The target was a segment of a DEAD/DEAH box helicase family protein from Gammaproteobacteria. Its binding site spanned short helices, a strand and the loops between them, mixing acidic and basic side chains with leucines and exposed backbone. The binder was a nanobody of 113 residues, numbered sequentially rather than by an antibody scheme.

Target sequence: DEVGLGKTIEAGLVIHRQLLSGRANRVLILVPENLQHQWLVEMRRRFNLHVALFDAERFIESDASNPFEDTQLALVSLEWLGEDEKAQDALFAAGWDLLVVDEAHHL

Starting nanobody: DVQLQASGGGSVQAGGSLRLSCVASQNIDDFNSMGWYRQVPGSQRERVALIYINSIKYAGSVEGRFTISRDNAKNSIYLQMNNLKPEDSAVYYCRAEEVREYWGQGTQVTVSS

Here is the predicted structure of the unmutated complex.
Amino acid sequence: DEVGLGKTIEAGLVIHRQLLSGRANRVLILVPENLQHQWLVEMRRRFNLHVALFDAERFIESDASNPFEDTQLALVSLEWLGEDEKAQDALFAAGWDLLVVDEAHHL
Amino acid sequence: DVQLQASGGGSVQAGGSLRLSCVASQNIDDFNSMGWYRQVPGSQRERVALIYINSIKYAGSVEGRFTISRDNAKNSIYLQMNNLKPEDSAVYYCRAEEVREYWGQGTQVTVSS
């Protein structure tokens, strides 16, 4: 928990700085499903950043040809992305300036 | 719960102008993006203009003719549409996003040749 929290804070500092400087415009955050809530809370609490939660239901229900193109700051589950080739293709095609990956599950 | 009220649609001759407004029920600083989309019946929804944190994106078909803007004091965004063409006719929707997305009711824009 504390290790994951420290990584979230460090990543948030990078994201926040890159957005404010204009170095990054579109940010993709890939995390294990069990860390998604922590990331949403910490990004808002620490940095006042409202990251958009992207899940299978949102992807399927969208009227857009590539729903990821609607979102500046996307939070996506590693598990869902690993299971859905259409989501992978759309994610890759959407274009991102900054990729943040939290692979805490490897520990 | 977020509510978005879009207005300003109407009928206009080709070459004319319209200004759309979208008023949010809360502070628009809470959203990481807001924007305008349009849809013709039977077609996919099309992105028209988006305001991100520190940047703006336009569809190629409207660039140079449409301008999106925001007024934080009024919790509003606007779409100034100049040099309108018949192919711009559609229902225009306002969208806002934080964790989830929110949509306003559409406003009809009709451009006659």

All structures and outcomes here were computed, and none was measured in an assay. In the starting model, the nanobody's CDR1 lay by target H50, CDR2 by target N25 and Q72, and CDR3 by target L53 and R58, while framework Y37 and R47 met the target's acidic E69 and D70. Each variant was built on the reference, the best design so far, and compared with it. Swaps always refer to the nanobody.

The first variant, V99T in CDR3, was predicted to be neutral. Both residues rested against target L40 and formed a backbone-to-backbone hydrogen bond with target L53. Threonine has nearly the shape of valine, and the bond does not involve the side chain, which probably explains the tolerance. The reference stayed as it was.

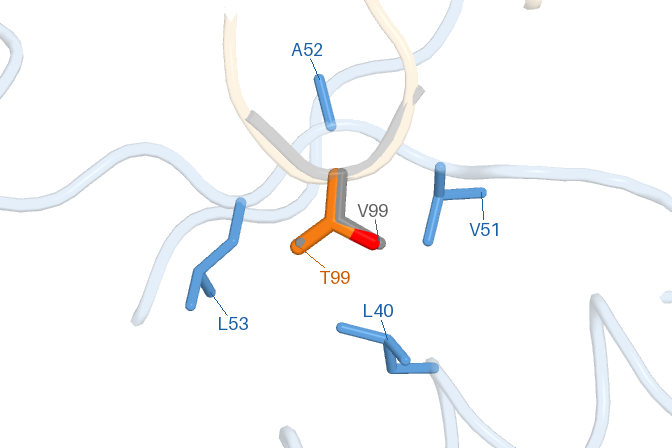
V99T near target L40 and L53, with the old side chain in gray, the new one in orange and target residues in blue. Here and below, any dashes link polar atoms that lie close in one sampled model; a bond that most other predictions lack is treated as absent in the text.

With D30T in CDR1, predicted binding was essentially unchanged. Aspartate had only grazed target H50, whereas threonine settled against it. The closer contact brought no clear gain, and the swap was not kept.

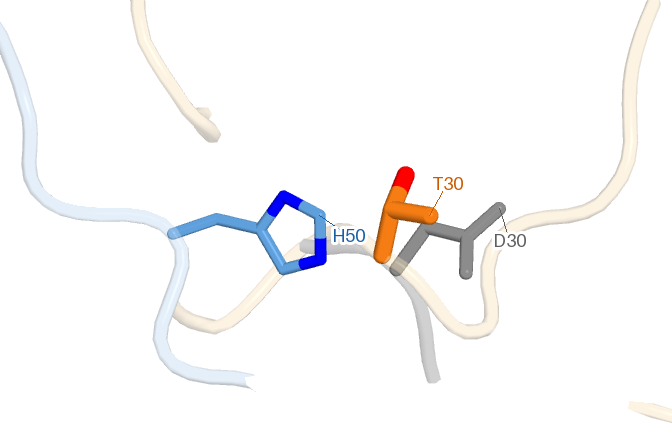
D30T beside target H50.

D30T/Y52M/V99T was predicted to strengthen binding. In CDR2, tyrosine had contacted target R26 and Q72 and hydrogen-bonded to the backbone of target E69; methionine kept only the Q72 contact. T30 lay against target H50, and T99 held the backbone bond to target L53 but left target L40. Since both threonines had been neutral alone, Y52M was the likeliest contributor, although it was never tested singly and the contacts did not explain the gain. This variant became the reference.

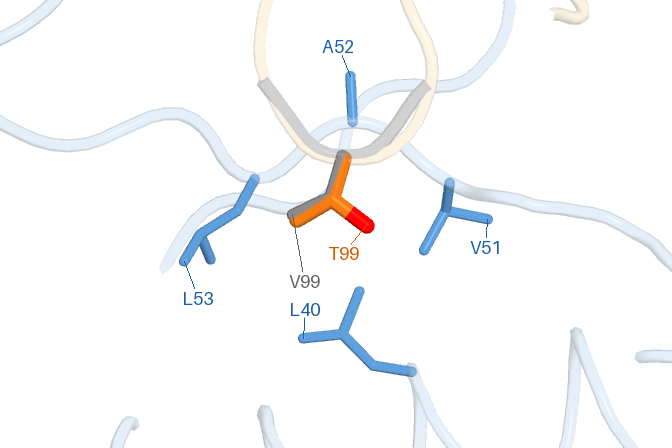
V99T beside target L40, V51, A52 and L53.

M34I/T99V/E101V was predicted to bind much more weakly. Position 34 in CDR1 had no steady target contact with either residue. V99 regained target L40 and added a backbone hydrogen bond to target R58, but V101 in CDR3 only brushed that arginine, with which glutamate had formed a salt bridge. Losing the charge pair with no close contact in its place may have been costly.

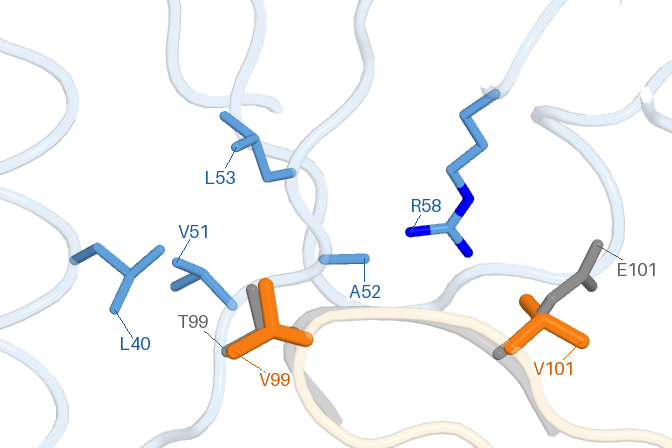
T99V and E101V near target L40, L53 and R58.

Predicted binding was also sharply reduced by T30K/N54Y/S55L. K30 stayed against target H50, but CDR2 lost polar contacts. N54 had hydrogen-bonded to the backbone of target L19 and L20, where tyrosine merely lay against those residues, and leucine could not replace the bond from S55 to target N25. This edge of the site may suit small polar side chains better than bulky ones.

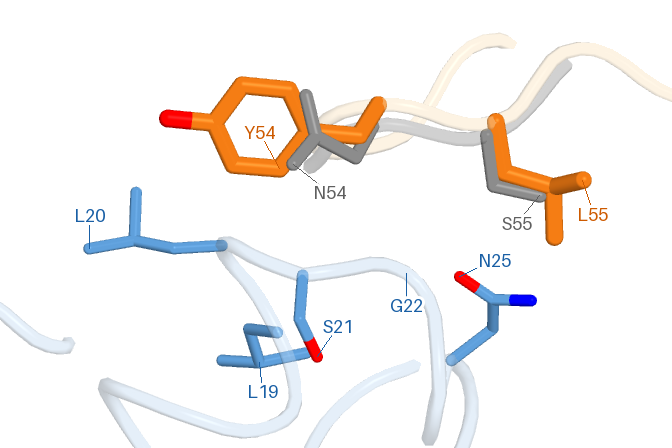
N54Y and S55L near target L19, L20 and N25.

T30V/I53V/E98R was predicted to weaken binding. V30 drew back from target H50, while R98 in CDR3 touched that histidine as glutamate had. V53 in CDR2 kept its backbone bond to target Q72 but, a carbon shorter than isoleucine, no longer reached target L19. Looser packing could have contributed, though no swap was isolated.

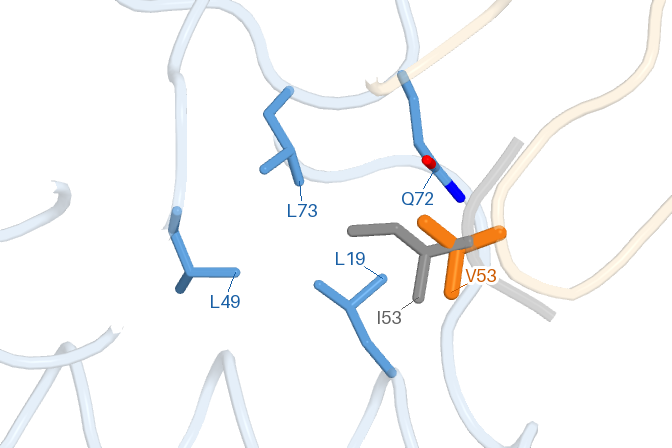
I53V among target L19, L49, Q72 and L73.

For T30D/T99V/E101A, predicted binding was far weaker. The restored D30 bonded through its backbone to target H50, and V99 contacted target L40, L53 and R58. Alanine at 101, however, gave up the salt bridge and scarcely reached target R58. The changes at 30 and 99 reversed swaps that had been neutral in the starting design, so suspicion fell mainly on E101A.

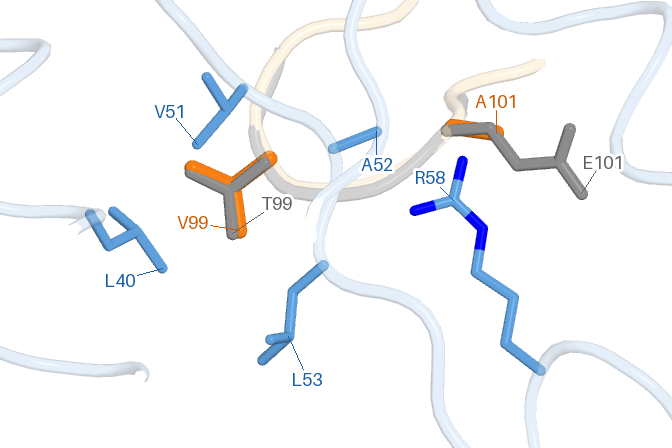
T99V and E101A near target L40, L53 and R58.

M52F/I53T/E101V was predicted to be deleterious. Phenylalanine spread across target R26, D70, T71 and Q72, a wider patch than methionine had covered. T53 gained a side-chain hydrogen bond to target Q72 but lost target L19, and V101 again forfeited the salt bridge to target R58. The added contacts evidently did not offset whatever the combination cost.

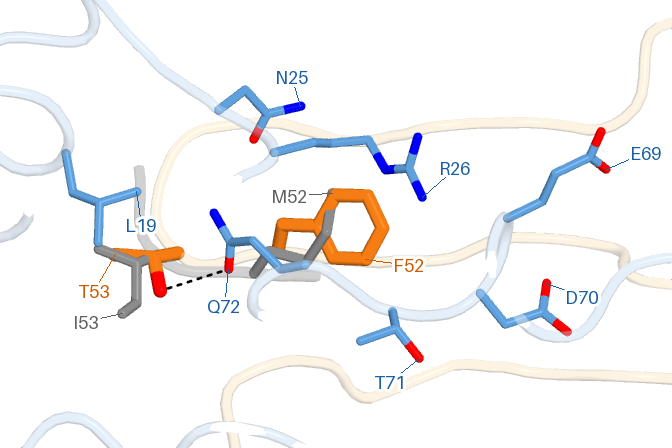
M52F and I53T near target L19, R26, D70, T71 and Q72.

S33Y/N54T/T99S was predicted to weaken binding severely. The nanobody could not be placed reliably on the target, so its new contacts were unknown. In the reference, S33 in CDR1 had hydrogen-bonded to the backbone of target D70, N54 to that of target L19 and L20, and T99 to that of target L53. A tyrosine may have been too large for the serine's place, but this remained conjecture.

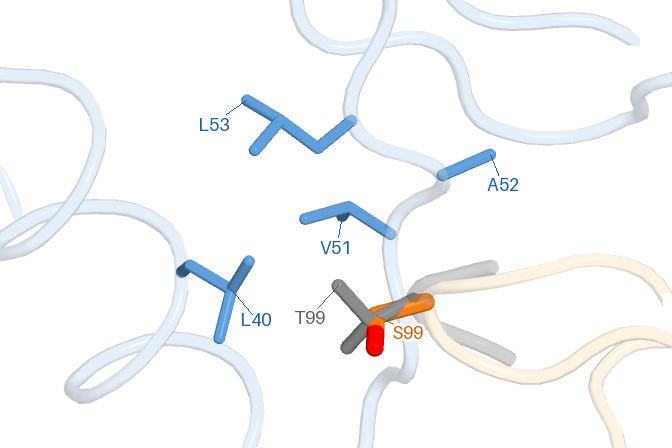
T99S with target L40, V51, A52 and L53.

The single swap S33T left predicted binding about the same and was not kept. Threonine lost the serine's hydrogen bond to the backbone of target D70 and only skimmed target D70 and Q72. Framework R47 also lost its bond to the backbone of target E69. Neither bond therefore seemed essential.

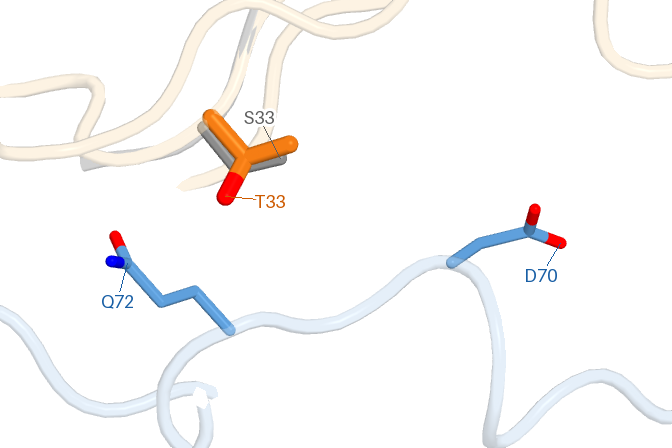
S33T beside target D70 and Q72.

S33R/N54P/E98D was predicted to bind more weakly. The nanobody adopted a different pose, with R33 forming salt bridges to target D55 and E57, P54 against target T71, and D98 against target H37. Proline lacks asparagine's hydrogen-bonding groups, and arginine may have favored another acidic patch. The new charge pairs belonged to this rearranged complex and said little about the original site.

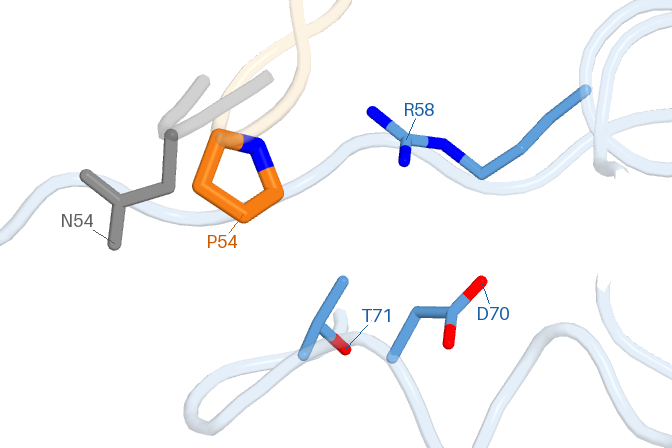
N54P near target R58, D70 and T71, with the old binder laid onto the new pose.

The CDR2 variant L50I/I53P/S55D was predicted to be neutral. The nanobody's I50 pressed against target D70, which leucine had hardly reached. P53 still touched target Q72 but lost its backbone bond there and its contact with target L19, while the nanobody's D55 lost the hydrogen bond to target N25. Either those contacts were dispensable or gains elsewhere, such as M52 reaching target R26, balanced them. The reference was unchanged.

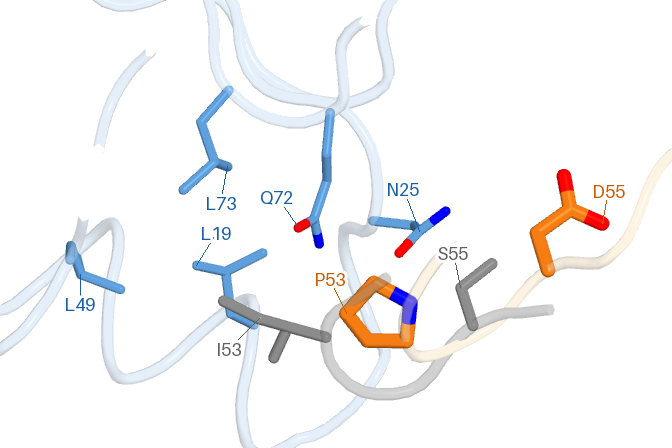
I53P and S55D near target L19, N25 and Q72.

Predicted binding was improved by E98F alone. Like glutamate, phenylalanine lay against target H50, but an aromatic ring offers a histidine a broad, flat partner and carries no charge to desolvate, which may explain the gain. CDR1 also adjusted: T30 moved to target N48, and N32 contacted target H50 and bonded to the backbone of target Q72. The swap was carried into the reference.

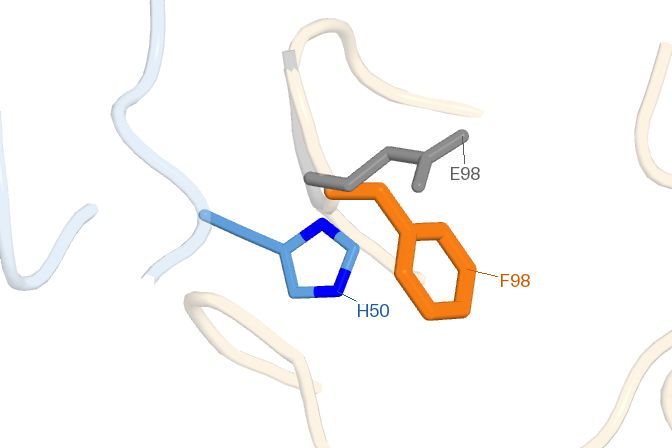
E98F beside target H50.

S33L/M34I/E101P was predicted to bind more tightly. Leucine traded the serine's hydrogen bond for packing against target D70 and T71, and I34 remained without steady target contact. In this reference E101 had only grazed target R58, so there was no salt bridge to lose; proline nestled against the arginine and may also have stiffened CDR3. Closer packing plausibly helped, although the credit could not be divided. All three swaps entered the reference.

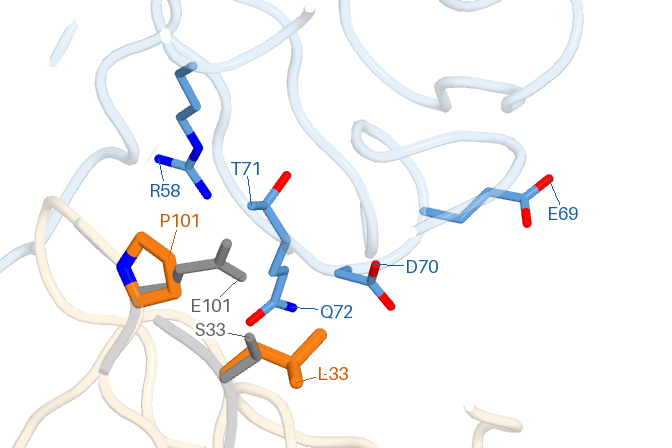
S33L and E101P near target R58, D70 and T71.

L33V/E97T/P101D was predicted to be strongly deleterious. The shorter V33 made only glancing contact with target D70 and Q72. In CDR3, E97 had lain against target A52 and T71 and formed a salt bridge with target R58, and threonine lost these close contacts. D101 made its own salt bridge to that arginine, so simply having an acid nearby was apparently not enough.

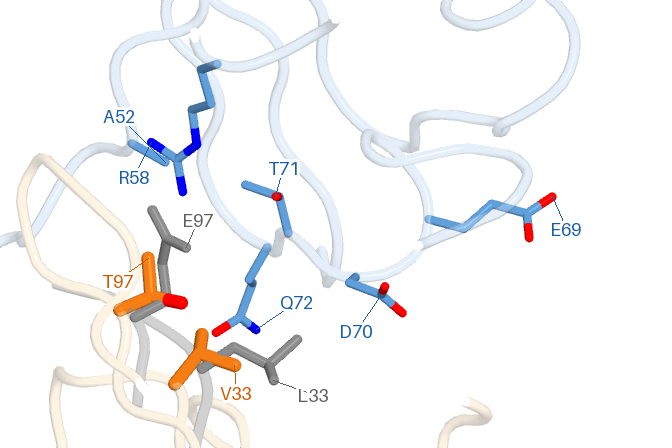
E97T and L33V near target A52, R58, D70, T71 and Q72.

With L33Q/S55K/R95L, predicted binding was much weaker. Q33 exchanged leucine's packing for hydrogen bonds to the backbone of target D70 and Q72, and K55 touched target N25 without serine's bond. In CDR3, R95 had hydrogen-bonded to the backbone of target D70 despite lying near the like charge of target R58; leucine made no lasting contact. CDR1 also lost its hydrogen bonds to target H50. Any relief of charge repulsion seemed to be outweighed.

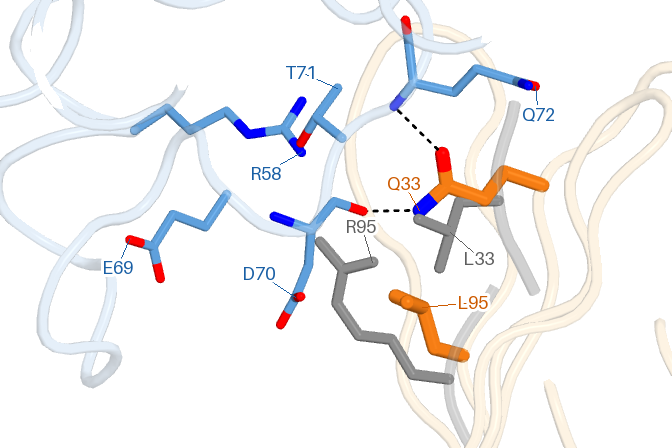
L33Q and R95L near target R58, D70, T71 and Q72.

T30Y/R95W/E97Q was predicted to reduce binding greatly, and the modelled complex was too uncertain to read. The swaps removed T30, which had bonded to target H50, along with the charged residues facing target D70 and R58. Glutamine cannot form a salt bridge, and the aromatic rings may have crowded the interface, but neither explanation could be checked.

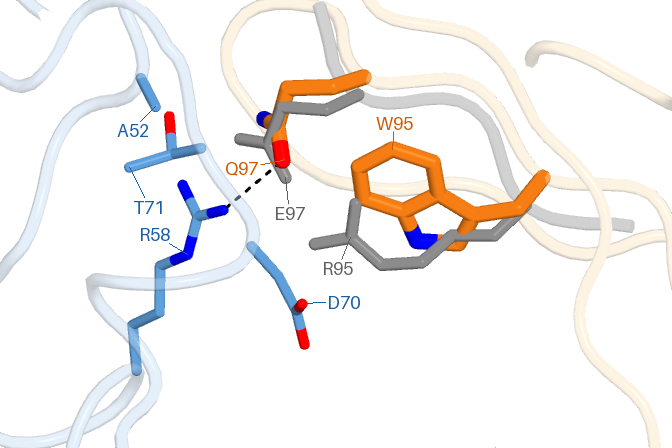
E97Q and R95W with target A52, R58, D70 and T71.

R95F/F98V/R100S was predicted to bind far more weakly. F95 only brushed target D70 and lacked arginine's hydrogen bond, while V98 kept contact with target H50 through a smaller, nonaromatic side chain. R100 had scarcely met target R58, so serine surrendered little directly. The nanobody's T30 also lost its hold on target N48 and H50. The swaps at 95 and 98 were the likelier causes.

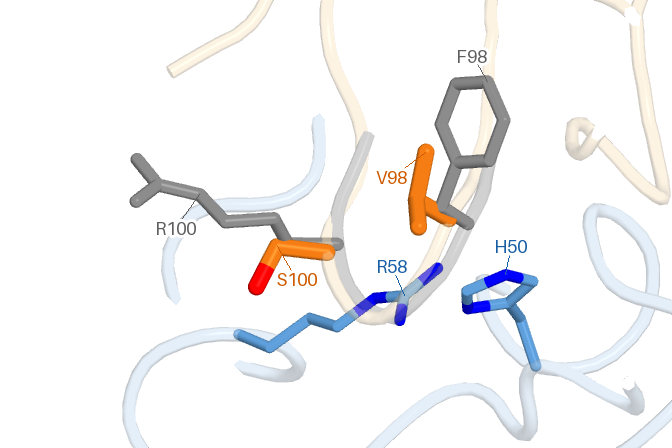
F98V and R100S near target H50 and R58.

The best design was thus the last reference, D30T/S33L/M34I/Y52M/E98F/V99T/E101P. It was predicted to bind much more tightly than the starting nanobody, and its interface was modelled with confidence.

Final nanobody: DVQLQASGGGSVQAGGSLRLSCVASQNIDTFNLIGWYRQVPGSQRERVALIMINSIKYAGSVEGRFTISRDNAKNSIYLQMNNLKPEDSAVYYCRAEFTRPYWGQGTQVTVSS

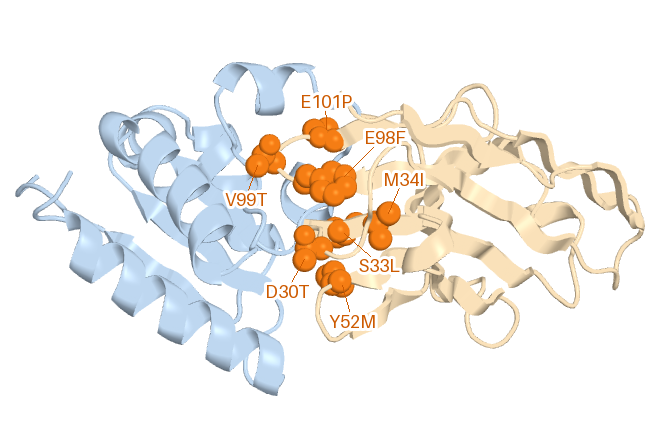
The final complex, with the target in pale blue, the nanobody in pale orange and side chains that differ from the start as orange spheres.

Taken together, the predictions favored close packing around a set of polar anchors. Target H50 was best served by an aromatic ring at nanobody position 98, the only improvement traced to a single swap. Target D70 and T71 accommodated leucine at 33, and target Q72 the flexible methionine at 52. Target R58 was flanked by glutamate at 97 and proline at 101. The modelled anchors were the nanobody's Y37, R47 and R95 at target E69 and D70, N32 at the backbone of target H50, Q72 and L73, and N54 at the backbone of target L19 and L20. Position 99 bonded to target L53 through its backbone and accepted either valine or threonine.

The predictions disfavored variants that replaced R95, E97 or N54, put tyrosine or arginine at 33, or left valine or alanine at 101 out of close contact with target R58. Each of those changes came with others, so they mark risks rather than isolated effects. Extra hydrogen bonds or salt bridges did not by themselves ensure stronger predicted binding; the favored designs kept the anchors and fitted uncharged side chains closely around them.